# Fitting a nanobody to a helix and a strand edge

The surface this nanobody covers is a helix lying beside the edge of a β-sheet, with greasy side chains between them and arginines nearby. It belongs to an anti-sigma factor antagonist from Streptomyces.

Target: MTLAGEIDHDTGETLRRALEAPGPARVAVDMRQVTFMDSSGINLLLNGHHAATAAGGWLRLAAPSPTVLRTLQIVGVDEVIGCHPTLPDALDR

Starting nanobody: QLQLVESGGGLVQAGGSMRLSCAASRNIANFDVGWHRQAPGKQRELVAKIAGIIYVIADSVKGRFTISRDNTKNTVYLQMNSLKVEDTAVYYCAARNPRTRASYWGQGTQVTVSS

A model of the two together, with the target as the first chain:
Amino acid sequence: MTLAGEIDHDTGETLRRALEAPGPARVAVDMRQVTFMDSSGINLLLNGHHAATAAGGWLRLAAPSPTVLRTLQIVGVDEVIGCHPTLPDALDR
Amino acid sequence: QLQLVESGGGLVQAGGSMRLSCAASRNIANFDVGWHRQAPGKQRELVAKIAGIIYVIADSVKGRFTISRDNTKNTVYLQMNSLKVEDTAVYYCAARNPRTRASYWGQGTQVTVSS
């Protein structure tokens, strides 16, 4: 059960499973229900980004709230992981 | 104990569009759901998946295919645009209970893209 409001351990396991599939991984994380971001959530996203890139794919963030986006910007994650205003925008690029 | 039934497949010209539907026999809101395909002579491959807030799309179909779900109808969709001959395959709906790890598959629907 993915909890609304934060990125948790269940999200991490889901991401790991998605990245274990054969071939280049193209992953978008729908951030619409994520209300805050802490260090464990940031590390999970960074680890997912590195794994997807190593597999020849990408990981992108879709629709982060202004509060979450500001947190990502303060720590510089937005310079490493693409942030898109909508899920279709993240998936189409 | 979960049945998945695909519909919407058929013959379509290259450049055309088609939408596949997958009806589940019970509530699958908390399941990982997705589409796979198997072309003649090839192994089954993931096309698209929704798992919680994680969306996965195969590189070969990015920008052309979109997965969505309607939990009120227990239905998963695959919108396929700008179809190419190489998209010809049997398309399978899949659902996985992430707690029990049980996986369920439909019988597949044929999509044939003609030039």

Numbering runs sequentially along each chain, not by an antibody scheme. All structures and changes in binding here come from computation, not measurement.

At the start, the binder's CDR2 extends the target's sheet: the backbones of I53, Y55 and I57 hydrogen-bond to target D30, A28 and R26, respectively. Binder I54 rests against target T14, L15 and V29, while D32 in CDR1 forms a salt bridge with target R17. Each variant is built on the best design so far, called the template.

## 1. Positions 51, 57 and 99

What do A51→L, I57→E and R99→E do together?

Prediction: They make a far better predicted binder, which becomes the template. Where A51 only grazes target T14, leucine lies against R17 and A18 on the helix. E57 keeps the backbone bond, reaches target L91 and forms a salt bridge with R93, which also gains hydrogen bonds from binder framework residues F65 and T66. Position 99 makes no lasting contact either way, so the CDR2 swaps seem the likelier contributors, though neither is isolated.

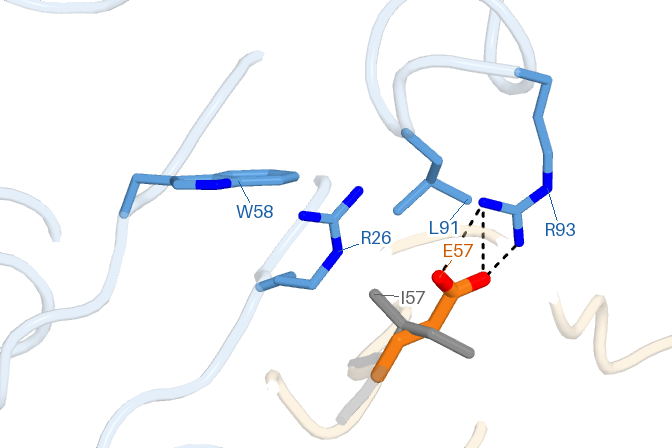
I57→E, with the old side chain gray, the new one orange, and target R26, W58, L91 and R93 blue. Here and below, any dashes link polar atoms that lie close in one sampled model; only those that persist from model to model count as bonds in the text.

## 2. Position 51

How does L51→I fare?

Prediction: The calculation strongly disfavors it. Isoleucine still meets target R17 and A18 and adds T14, but binder E57, F65 and T66 lose their links to target R93. Branching closer to the backbone may shift how the whole nanobody sits.

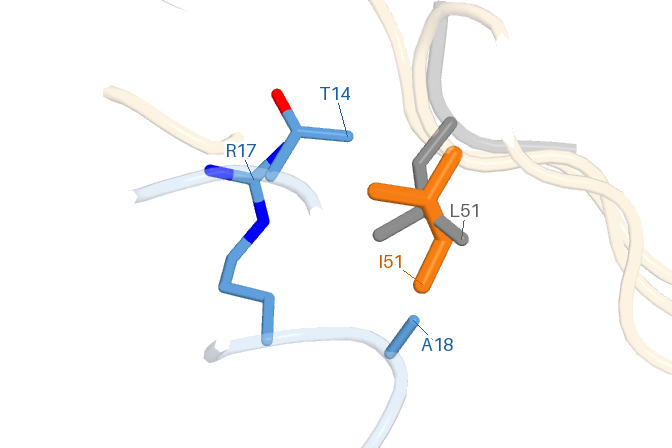
L51→I beside target T14, R17 and A18.

## 3. Positions 55, 58 and 96

What follows from Y55→A, A58→V and R96→K?

Prediction: This is a much poorer predicted binder, with no reliable placement on the target. Alanine removes the ring that covers target D30 and L87, a plausible cause. The other swaps, near target R26 and R17, could also contribute.

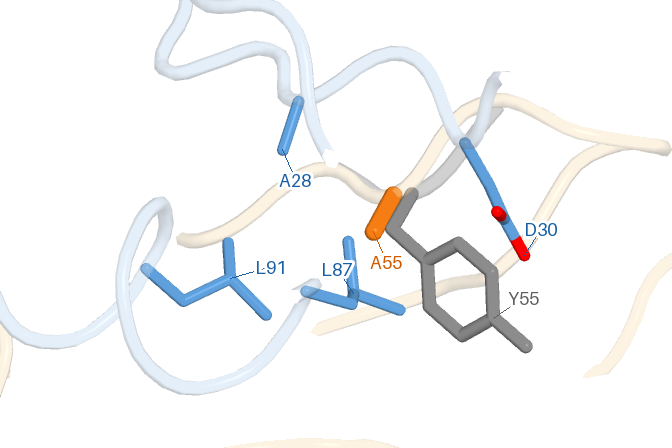
Y55→A with target A28, D30, L87 and L91.

## 4. Positions 52, 57 and 96

What happens with G52→E, E57→I and R96→Y?

Prediction: The combination is heavily disfavored by the calculation. I57 keeps the backbone bond and touches target W58 and L91, but cannot pair with the charge of R93, and the framework's bonds to that arginine vanish too. E52 and Y96 only skim target T14 and R17, apparently offering little in return.

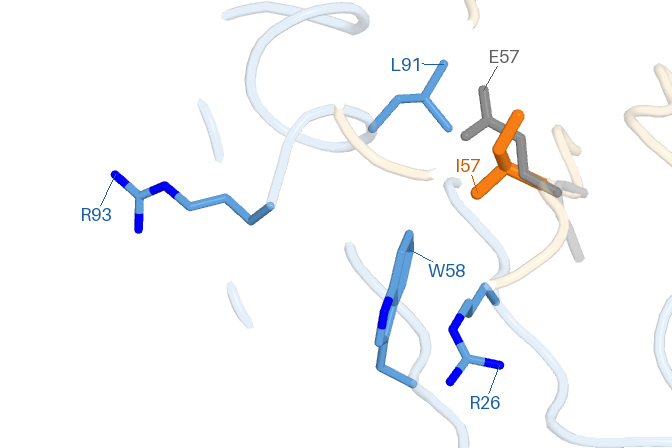
E57→I among target R26, W58, L91 and R93.

## 5. Positions 53, 54 and 55

How does CDR2 respond to I53→H, I54→V and Y55→Q?

Prediction: A far poorer predicted binder results, and its position on the target is uncertain. The template's side chains here cover target T14, L15, V29, D30 and L87. Making them smaller or more polar probably strips away packing that supports the strand pairing.

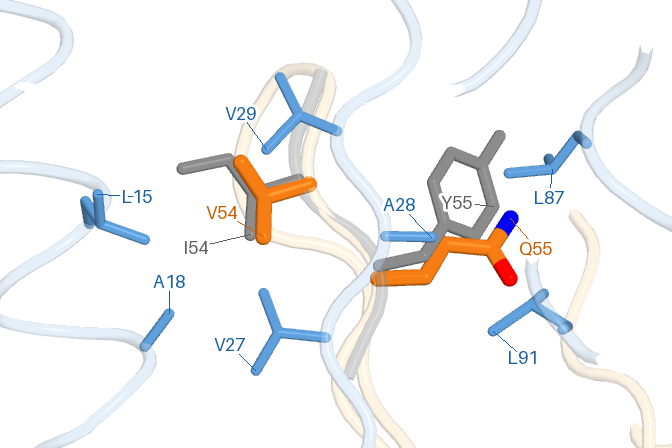
I54→V and Y55→Q, overlaid on the template's pose, with target L15, A18, V27, A28, V29, L87 and L91.

## 6. Position 98

What does P98→W do in CDR3?

Prediction: The calculation disfavors it. Proline brushes target R17, and the much larger tryptophan merely brushes E6. Binder I54 gains contact with target V29, but E57 leaves target L91 and the framework's bonds to R93 disappear. The ring seems to find nowhere to bury itself.

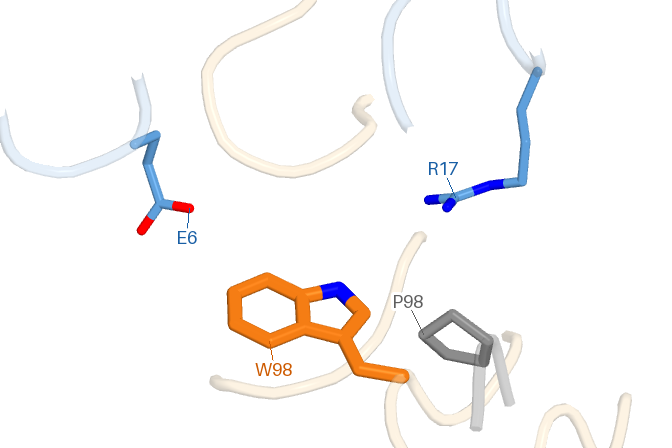
P98→W near target E6 and R17.

## 7. Positions 52, 57 and 103

What if G52→E and E57→I come with S103→D?

Prediction: This variant is a much poorer predicted binder. E52 hardly reaches target T14, and position 103 stays out of the interface. As in variant 4, the salt bridge and framework bonds to target R93 are lost, while binder D59 pairs with target R26. Losing E57's charge is a likely cause, but both variants also carry G52→E.

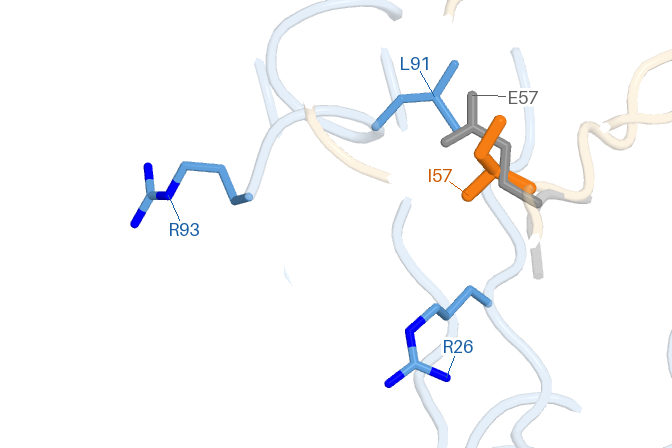
E57→I with target R26, L91 and R93.

## 8. Positions 32, 49 and 54

Where do D32→W, K49→T and I54→F lead?

Prediction: The calculation strongly disfavors the set and finds no convincing bound arrangement. Tryptophan cannot replace D32's salt bridge to target R17, threonine shortens a side chain that rests on target A18, and phenylalanine adds bulk against T14 and L15. Their effects cannot be separated here.

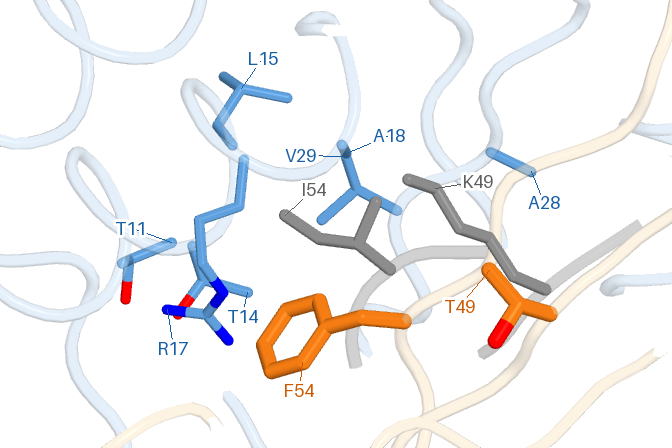
I54→F and K49→T, overlaid on the template's pose, with target T11, T14, L15, R17, A18, A28 and V29.

## 9. Position 55

What is the effect of Y55→V alone?

Prediction: Valine makes a far poorer predicted binder. It retains the backbone bond to target A28 and contact with L87, but no longer reaches D30. Binder E57 and F65 also lose their bonds to target R93. Although valine generally suits strands, the larger tyrosine may be needed to seat this one.

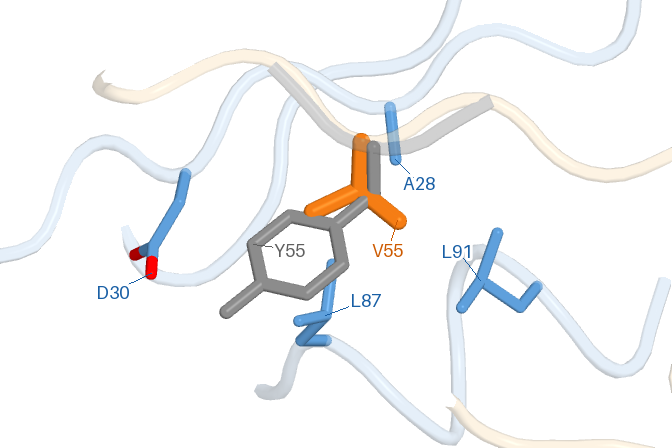
Y55→V beside target A28, D30, L87 and L91.

## 10. Positions 55, 56 and 57

How do Y55→F, V56→D and E57→D compare with the template?

Prediction: They are sharply disfavored by the calculation, leaving no trustworthy model of the complex. D56 puts a charge where valine meets nonpolar target A18 and V27, D57 has less reach toward target R93, and F55 lacks tyrosine's hydroxyl. Any of these could matter.

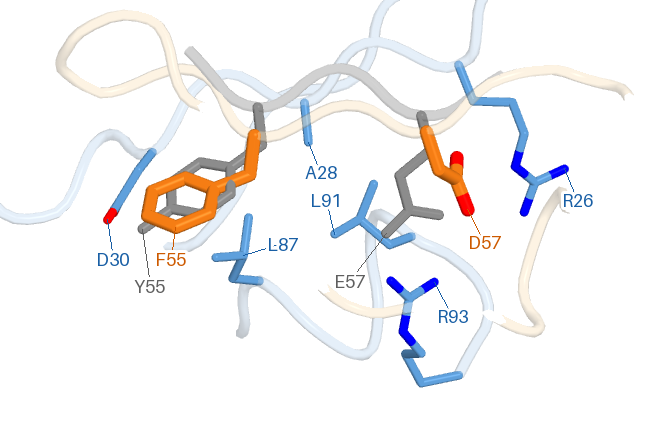
Y55→F and E57→D, overlaid on the template's pose, with target R26, A28, D30, L87, L91 and R93.

## 11. Positions 32, 53 and 58

What comes of D32→S, I53→L and A58→V?

Prediction: The result is a much poorer predicted binder that cannot be placed with confidence. Serine removes the charge facing target R17, leucine reshapes the side chain against V29 and D30, and valine adds bulk near R26. No single swap can be blamed.

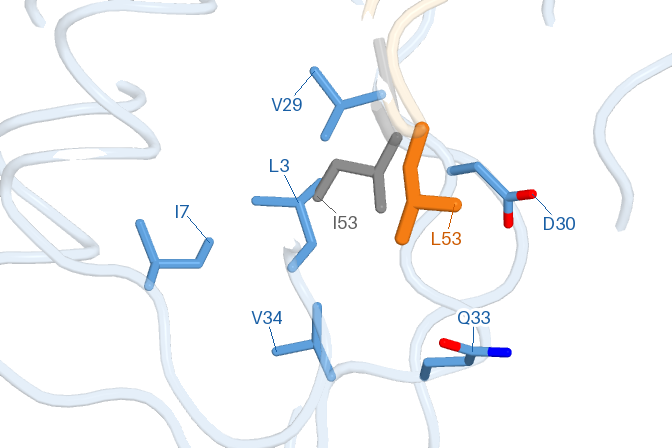
I53→L among target L3, I7, V29, D30, Q33 and V34.

## 12. Position 56

How does V56→A fare?

Prediction: Predicted binding is about the same, and the template keeps valine. Firm contact with target A18 and V27 becomes a light touch, and binder E57 slips off target L91. This packing appears to be dispensable.

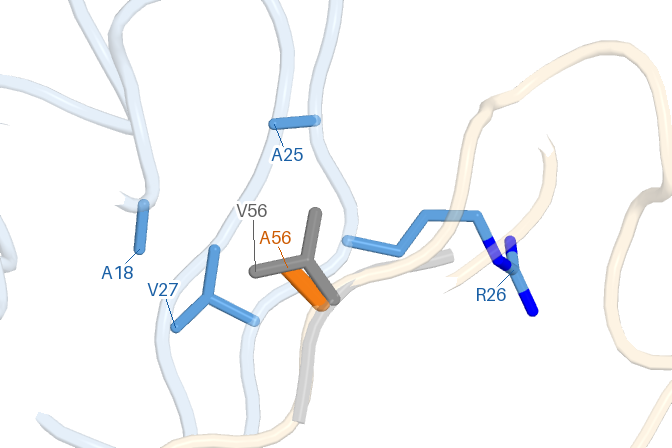
V56→A with target A18, A25, R26 and V27.

## 13. Position 53

What happens with I53→N?

Prediction: The calculation favors it, and N53 joins the template. Asparagine gives up isoleucine's packing on target V29 and D30, and binder Y55 also loses touch with D30. However, the backbone pairing holds, and the new side chain hydrogen-bonds to the backbone of target D30. A sheet edge exposes polar backbone groups, which may be why an amide suits this spot.

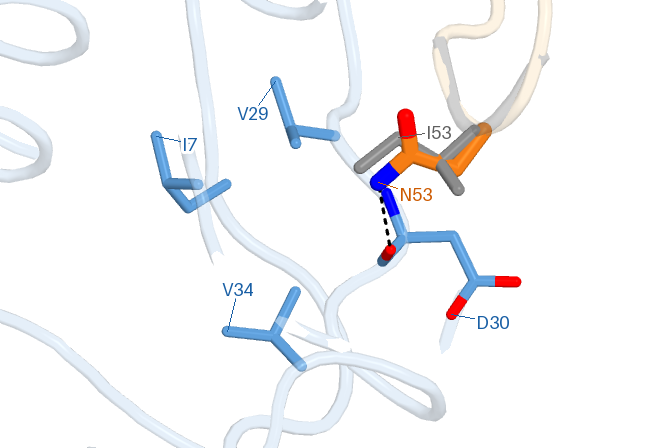
I53→N beside target I7, V29, D30 and V34.

## 14. Position 54, leucine

What does I54→L change?

Prediction: It gives a far poorer predicted binder. Leucine keeps isoleucine's contacts with target T14 and L15 and adds V29, so the contacts do not explain the drop. Isoleucine's shape or its preference for strands may matter.

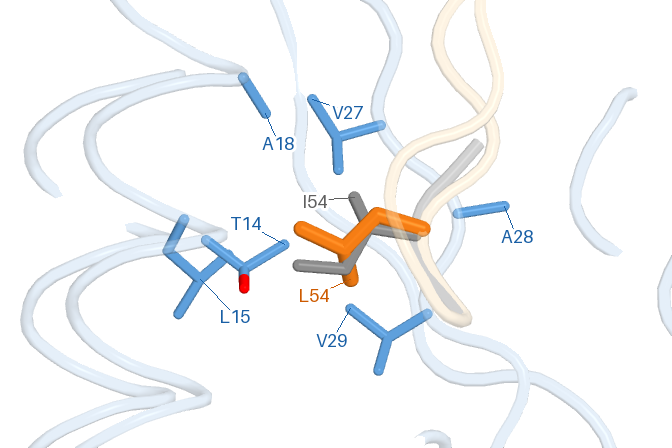
I54→L with target T14, L15, A18, V27, A28 and V29.

## 15. Position 54, phenylalanine

What does I54→F do on its own?

Prediction: It is disfavored by the calculation. The ring spreads beyond target T14 and L15 to A18, V27 and V29. Meanwhile, binder V56 loses target V27, and E57 and F65 lose their bonds to R93. Extra bulk here may disturb the fit farther along the strand.

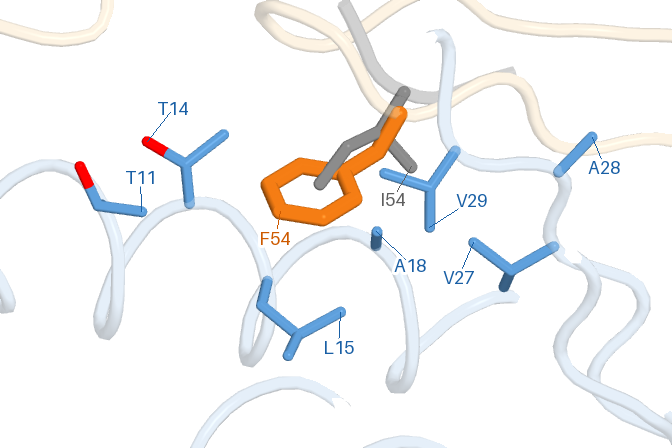
I54→F among target T11, T14, L15, A18, V27, A28 and V29.

## 16. Position 51

How does L51→Q compare with the template?

Prediction: Glutamine makes a poorer predicted binder. It preserves contact with target R17 and A18 and adds a hydrogen bond to A18's backbone, so no lost contact accounts for the result. Perhaps taking the amide out of water costs more than that bond repays.

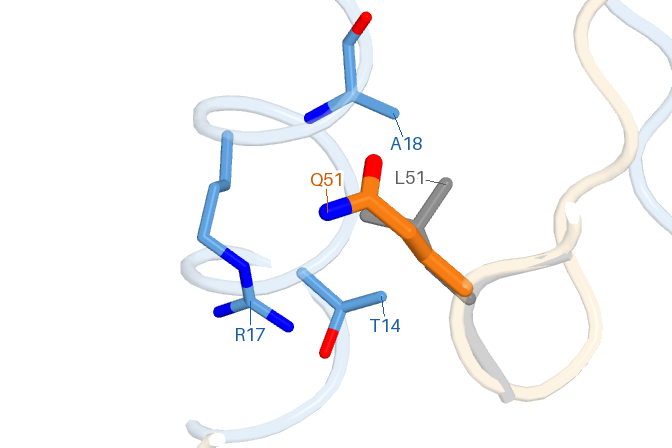
L51→Q against target T14, R17 and A18.

## 17. Position 57

What is the effect of E57→D alone?

Prediction: The calculation strongly disfavors it. In the current template, E57 forms salt bridges with both target R26 and R93. Aspartate keeps the backbone bond and salt bridge to R26 but loses L91 and R93, and the framework's bonds to R93 go too. With the charge unchanged, reach is the likely difference.

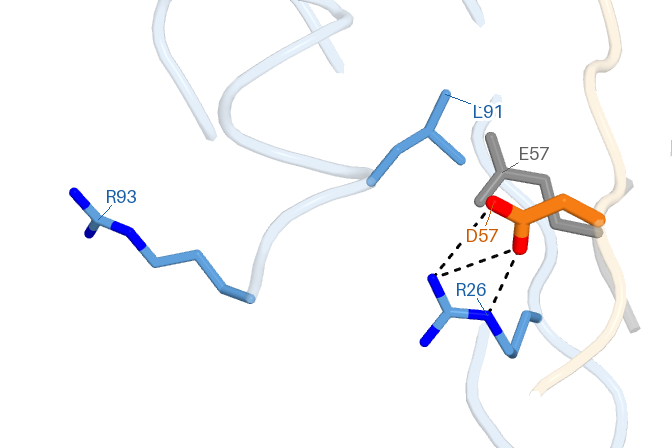
E57→D with target R26, L91 and R93.

## What this target wants

The best design is variant 13, a far better predicted binder than the start, with a confidently modelled interface. It carries A51→L, I53→N, I57→E and R99→E.

Final nanobody: QLQLVESGGGLVQAGGSMRLSCAASRNIANFDVGWHRQAPGKQRELVAKILGNIYVEADSVKGRFTISRDNTKNTVYLQMNSLKVEDTAVYYCAARNPETRASYWGQGTQVTVSS

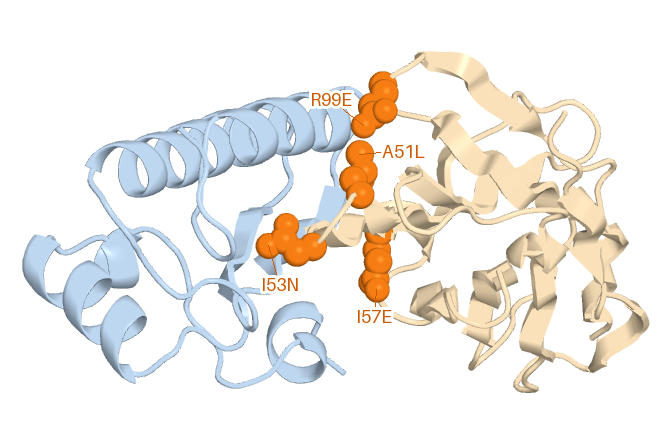
The final complex, with the target pale blue, the binder pale orange and side chains that differ from the start as orange spheres.

The predictions favor a CDR2 that pairs with the target's sheet edge through the backbones of binder positions 53, 55 and 57. They prefer asparagine at 53, bonding to the backbone of target D30, and tyrosine at 55, against target L87. At 57 they favor glutamate, long enough to engage both target R26 and R93, with binder F65 and T66 also holding R93.

Facing the helix, the calculation prefers leucine at binder position 51 and isoleucine at 54, while 56 accepts valine or alanine. Binder D32's salt bridge to target R17 looks worth keeping, though it is never changed alone.

The predictions argue against shortening or neutralizing E57, shrinking Y55, putting glutamine at 51, or adding aromatic bulk at 54 or 98. Even exchanging leucine and isoleucine at 51 or 54 is strongly disfavored: a side chain can touch more of this target and still make a poorer predicted binder.